The surface this binder covers is a stretch of beta strands, together with an adjoining loop, on a PaaI family thioesterase. The binder is a helical minibinder of 66 residues.

The target sequence is: MSTQKLEQLKRRFQEESFADLFRFSLLELKEGYARVRLEVDARFYNIFGVAHGGCIFALIDEAFELACNSHLEDAVAMSVQVNYIRPVKEASLIAEAKEVALTRKTGIYDIRVFSDGENSEETVAIARALCYRRLPKKEGE

The starting binder sequence is: QYVSDSQFQEVEPVMRELLDEYSRRHSGPEAEEARRRMQEAIDMRDPDEFFRIFDEADGGELLFGQ

All structures and effects on binding described here come from a prediction model, and none from laboratory measurement. Each mutant is made from the parent sequence, meaning the best design so far, and is compared with it. The model cannot place the starting binder on the target with confidence, so its residues have no reliable contacts to describe.

What happens with V14A/L18Y/D48A, which shrinks one side chain of the binder's helix 1, enlarges another, and removes a negative charge from helix 3?

Result: The mutant is predicted to bind worse. Its placement is uncertain, and the loss cannot be assigned to any one mutation.

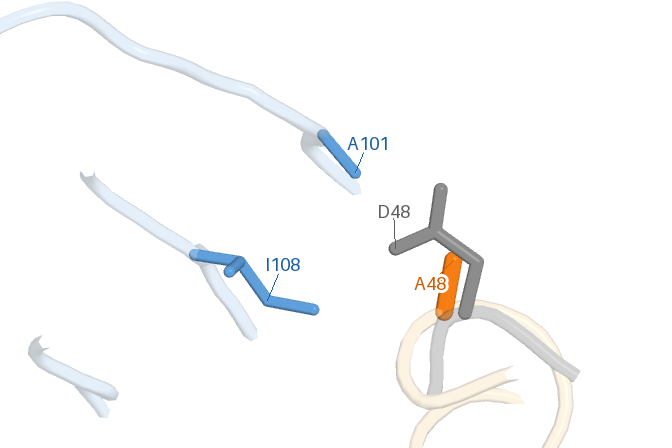
D48A near target A101 and I108 (blue), with the old side chain gray, the new one orange, and the old binder laid onto the new pose. Only one of the repeated predictions is pictured each time, with dashes for its possible hydrogen bonds; only those that persist from model to model count as bonds in the text.

How does the binder fare with Y2W/E10W/D48Q, which puts tryptophans in its opening loop and helix 1, and a neutral amide in helix 3?

Result: Predicted affinity decreases. Two acidic side chains are gone and bulk is added, but without a dependable pose these effects cannot be separated.

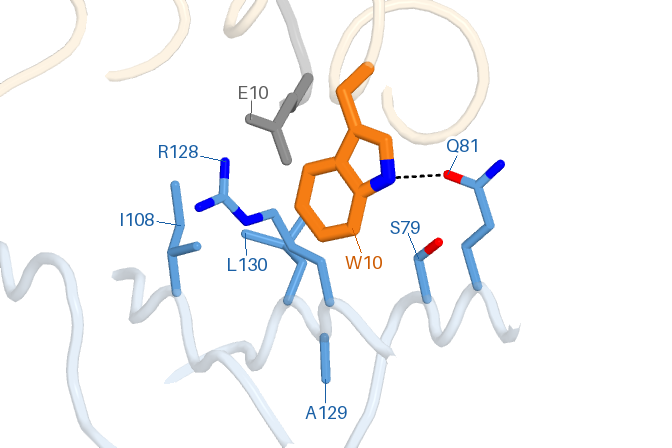
E10W, with target residues including I108, R128 and L130.

What about Q7W/D55W/L63T, with tryptophans in binder helices 1 and 3 and a small polar residue in the tail?

Result: This mutant is less likely to bind, by the model. It finds no settled position on the target, so no contact explains the decline.

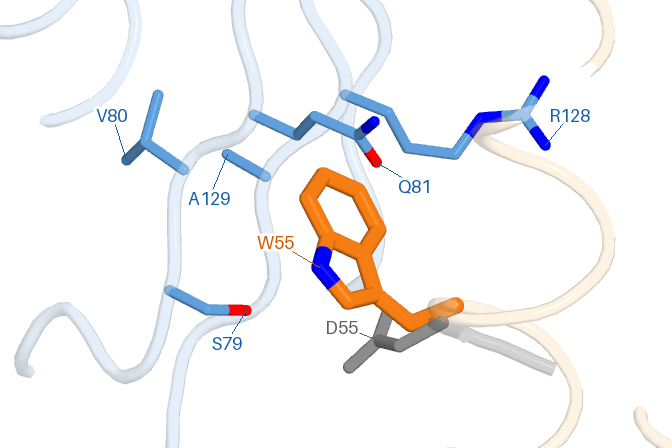
D55W near target S79, Q81 and R128, with the old binder superimposed on the new pose.

What does D48L do alone, exchanging the binder's aspartate for a hydrophobic side chain of similar shape?

Result: It is predicted to bind worse. The pose remains unresolved, but the single mutation suggests that charge or polarity is useful here.

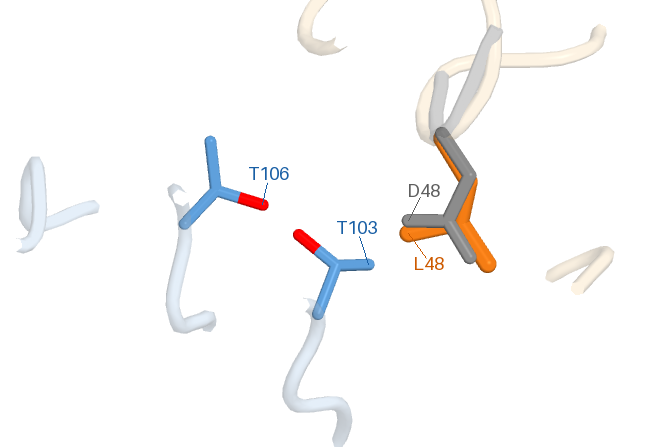
D48L beside target T103 and T106, with the old binder overlaid on the new pose.

And D48E, which keeps that charge but holds it one carbon farther out?

Result: Predicted affinity is about the same, and the parent sequence stays. Placement is still doubtful, though position 48 appears to accept either acid.

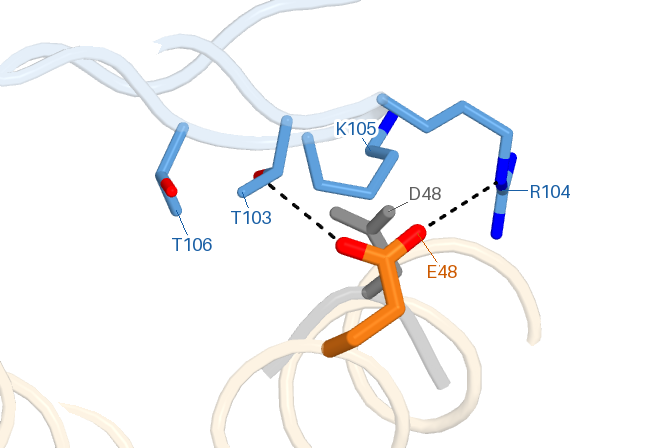
D48E with target T103, R104, K105 and T106.

What follows from F51Y, which adds a hydroxyl to an aromatic ring in the binder's helix 3?

Result: Predicted affinity decreases. There is no trustworthy pose, but one possibility is that the ring sits where a polar group is costly to bury.

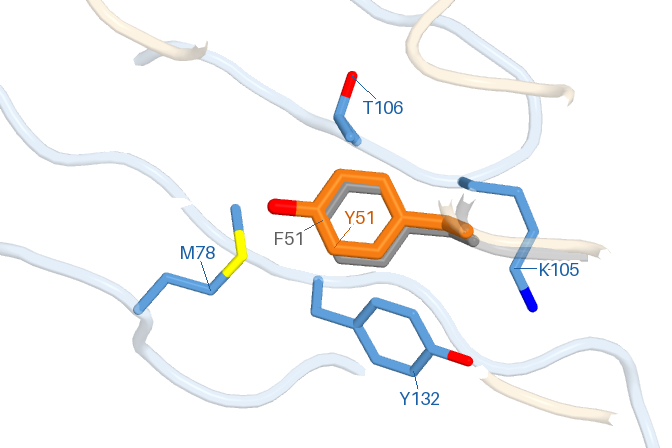
F51Y among target M78, K105, T106 and Y132.

How does V14F, a large aromatic ring in place of a compact valine in helix 1, affect the binder?

Result: By the model, the mutant is less likely to bind. The ring may be too bulky for this position, although the uncertain placement cannot confirm a clash.

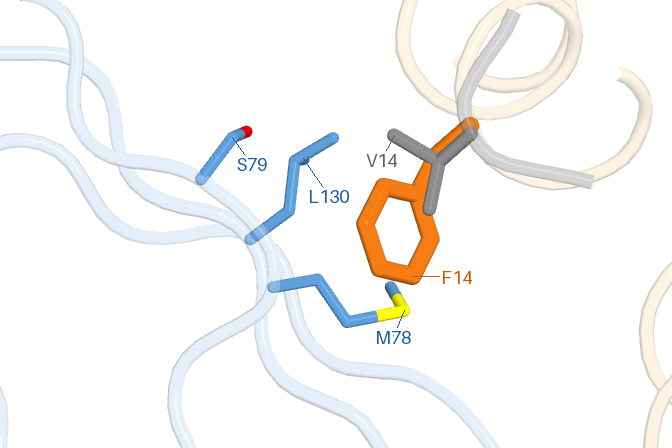
V14F near target M78, S79 and L130.

Does it matter if R37E turns a positive charge negative on the binder's helix 2?

Result: Predicted binding is essentially unchanged, and the mutation is not kept. The model remains unsure where the binder sits.

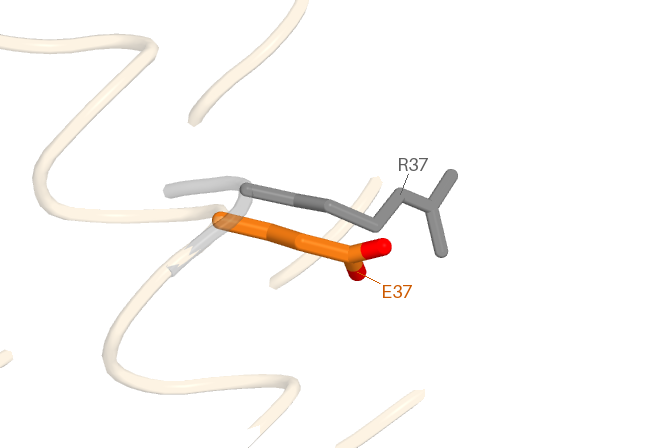
R37E, with no target residue close enough to draw.

What if F51Q replaces the binder's phenylalanine in helix 3 with a flexible polar amide?

Result: The mutant is predicted to bind worse, again without a reliable pose. Since tyrosine and glutamine both fall short, position 51 seems to prefer a fully nonpolar side chain.

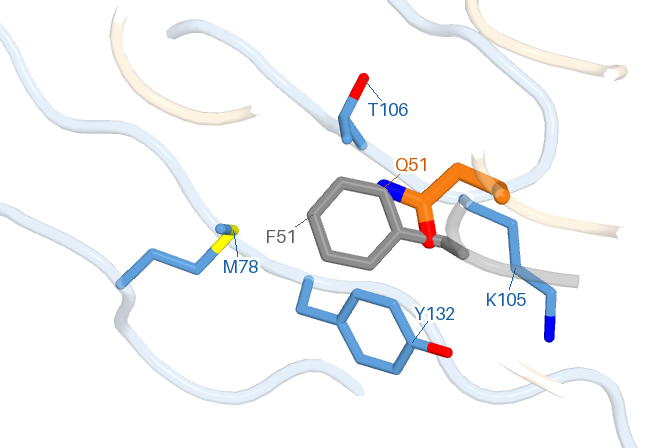
F51Q with target M78, K105, T106 and Y132.

What does D48A do on its own, trimming the binder's aspartate to a methyl group?

Result: Predicted affinity decreases, and placement stays uncertain. Alanine and leucine both lose ground here while glutamate holds it, which points to the negative charge as the useful feature.

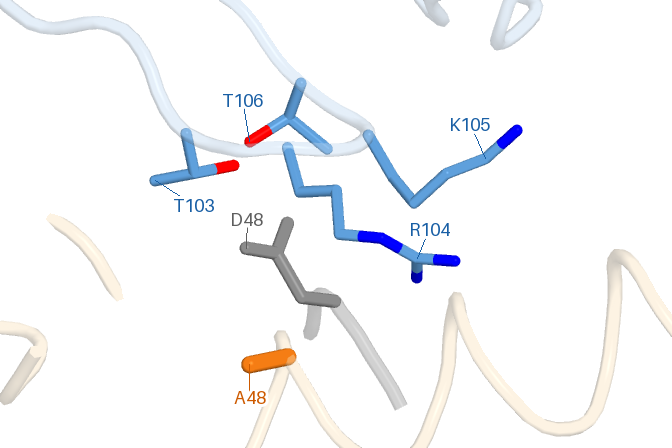
D48A beside target T103, R104, K105 and T106.

What comes of R52D, which exchanges a long, positive arginine in the binder's helix 3 for a short, negative aspartate?

Result: The mutant is predicted to bind better and becomes the parent sequence. The model now places the binder confidently, with its D52 forming salt bridges to target R104 and K105. The arginine was probably repelled by this positively charged loop, whereas aspartate complements it.

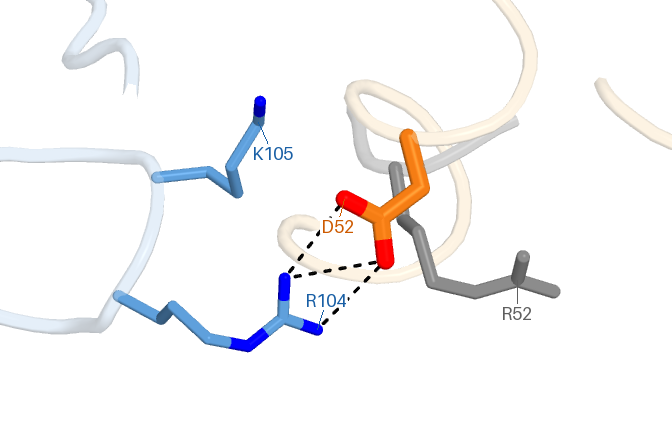
R52D with target R104 and K105.

One turn along helix 3, binder D55 hydrogen bonds to target Y132, forms a salt bridge with target R134, and rests against both. What does lengthening it with D55E do?

Result: Predicted affinity increases, and D55E joins R52D in the parent sequence. E55 keeps the hydrogen bond to Y132 and still lies against R134, but its salt bridge is now with target K105. The binder's tail also gains contacts: L63 meets target M78, F64 meets target D74, and Q66 hydrogen bonds to R134. The extra reach plausibly lets one acid link the loop to the neighboring strand.

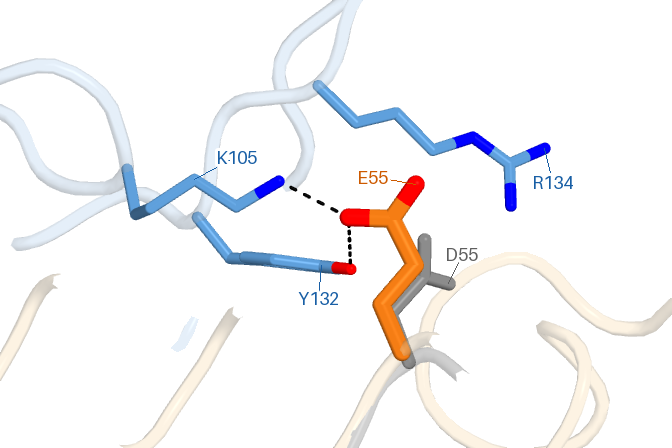
D55E among target K105, Y132 and R134.

Binder R37 has no lasting contact with the target in this parent sequence. How does R37E fare in this setting?

Result: This time the mutant is predicted to bind worse. E37 makes no stable contact either, and the hydrogen bond from binder Q66 to target R134 disappears. Local contacts do not explain the outcome, but extra negative charge evidently does not help at every position.

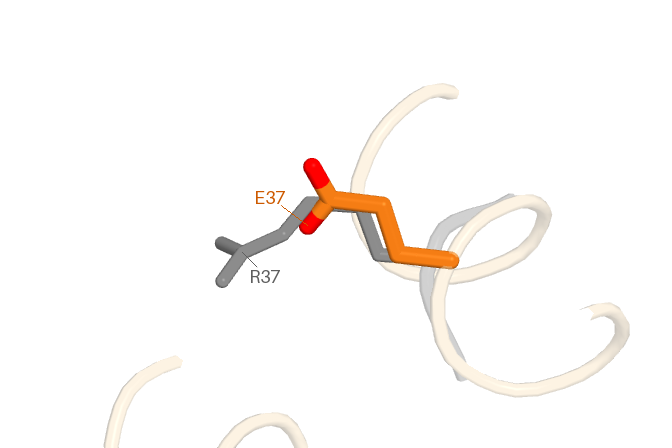
R37E, with no target residue near enough to be shown.

Binder V14 rests against target M78. What happens with V14T, which keeps the branched shape but swaps a methyl for a hydroxyl?

Result: Predicted affinity decreases sharply. T14 still touches M78, while binder L63 loses its contact with that methionine. Because size hardly changes, the likely cost is burying a polar group against a hydrophobic patch. Together with V14F, this suggests that the position needs a side chain both compact and nonpolar.

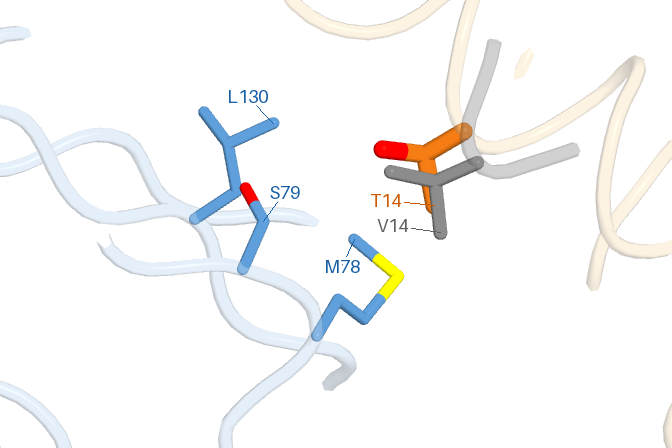
V14T beside target M78, S79 and L130.

In the parent sequence, binder D52 forms a salt bridge with target R104. What does one more carbon, through D52E, do here?

Result: The mutant is less likely to bind, by the model. E52 only grazes target R104, K105 and L135. Packing is also lost between binder E55, L63 and F64 and target R134, M78 and D74, respectively. Charge alone seems insufficient at position 52, where the shorter acid probably holds its carboxylate at a more suitable distance from the loop.

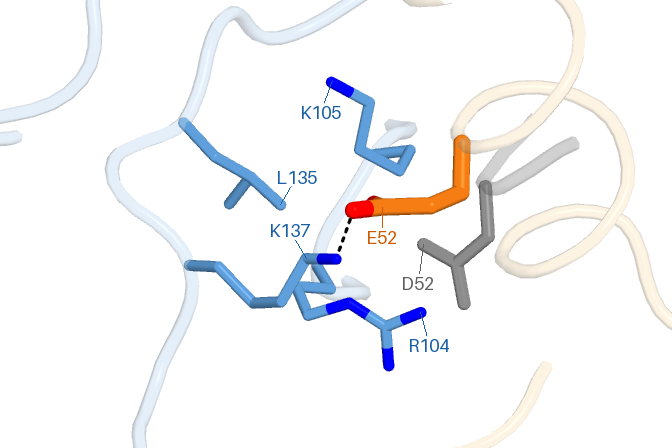
D52E with target R104, K105, L135 and K137.

Binder G60, in the loop after helix 3, just brushes target R134. What if G60D gives it an acidic side chain?

Result: Predicted affinity holds about level, so the parent sequence keeps its glycine. D60 lies against R134 and forms salt bridges with it and with target K137, while binder Q66 loses its hydrogen bond to R134. The gain and loss may cancel, and salt bridges exposed to water often contribute little.

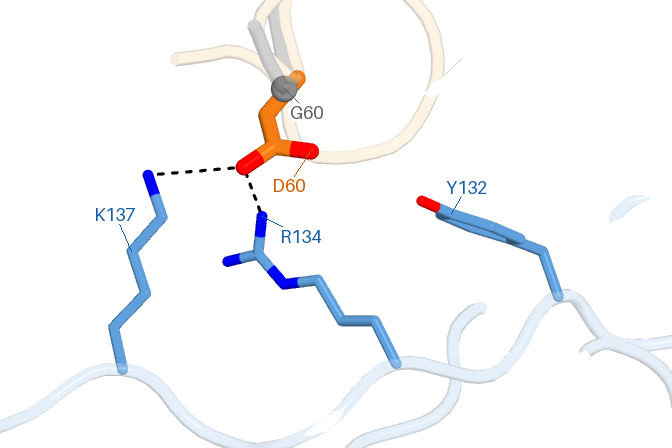
G60D near target Y132, R134 and K137.

Binder V3, in the opening loop, and F54, in helix 3, have no consistent contact with the target, while the terminal Q66 hydrogen bonds to target R134 and K137. What is the effect of V3L/F54L/Q66N?

Result: The mutant is predicted to bind better, and all three mutations enter the parent sequence. L3 reaches target T103, L54 has no regular partner on the target, and N66 retains the hydrogen bond to R134. Binder E55 gains a salt bridge to R134, although binder L63 and F64 slip away from target M78 and D74. The new packing or the added salt bridge could be responsible, but no mutant separates the three mutations.

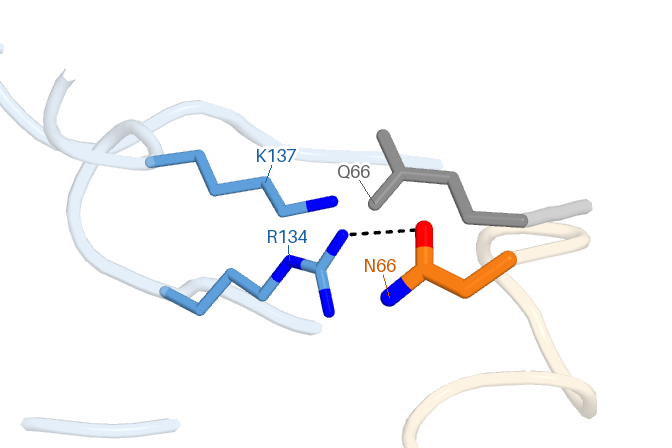
Q66N with target R134 and K137.

In the binder's tail, F64 lies against target V76, Y132 and R134. What happens when F64L replaces the ring with a smaller hydrophobic side chain?

Result: The mutant is about as likely to bind, by the model, and is not carried forward. L64 keeps no steady hold on the target. Binder E55 gains packing against Y132 but loses its salt bridge to R134, and binder N66 loses its hydrogen bond there. That these losses cost so little suggests that the tail is a secondary part of the interface.

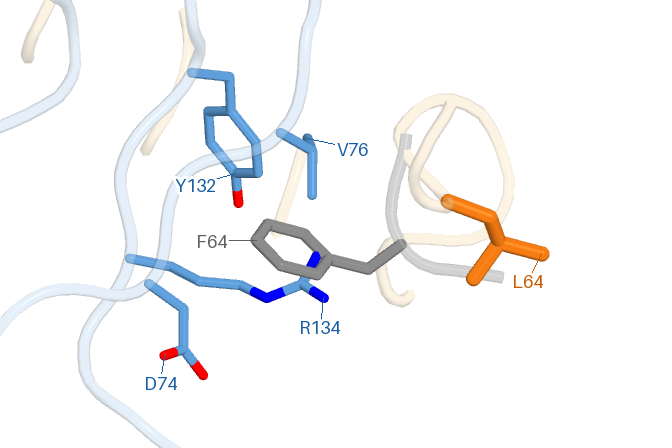
F64L near target D74, V76, Y132 and R134.

The best design overall carries V3L/R52D/F54L/D55E/Q66N. It has a confidently modelled interface and is predicted to bind far better than the starting binder.

Its sequence is: QYLSDSQFQEVEPVMRELLDEYSRRHSGPEAEEARRRMQEAIDMRDPDEFFDILEEADGGELLFGN

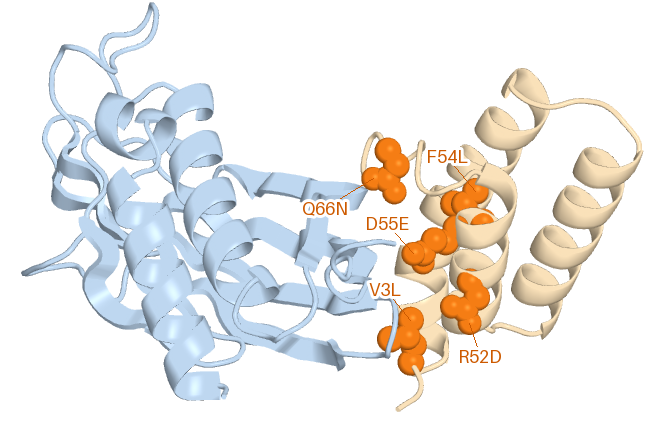
The whole final complex, with the target pale blue, the binder pale orange, and side chains that differ from the start as orange spheres.

What, then, does this target want from a binder? The predictions favor acidic side chains on helix 3, facing the target's positively charged R104, K105 and R134. Binder position 52 does best with aspartate, which pairs with R104 and K105. Position 55 does better with the longer glutamate, which bridges K105 and R134 and hydrogen bonds to target Y132. Position 48 appears to need an acid too: in the final model, binder D48 hydrogen bonds to target T103 and to the backbone of R104 and K105.

Beside these charges, the predictions favor nonpolar packing around target M78, supplied by a compact valine at binder position 14 and a phenylalanine at 51 that also meets target K105, T106 and Y132. Binder Q7 and V11 rest on target I108 and L130, and binder E10 pairs with target R128, though none of these was varied alone. Positions 60 and 64 tolerate the substitutions tried.

The changes to avoid, by the model, are polarity or bulk at binder position 14, polar groups at 51, loss of the acid at 48, and arginine or glutamate at 52. Negative charge added away from the interface, as at position 37, brings no predicted benefit and can count against the design.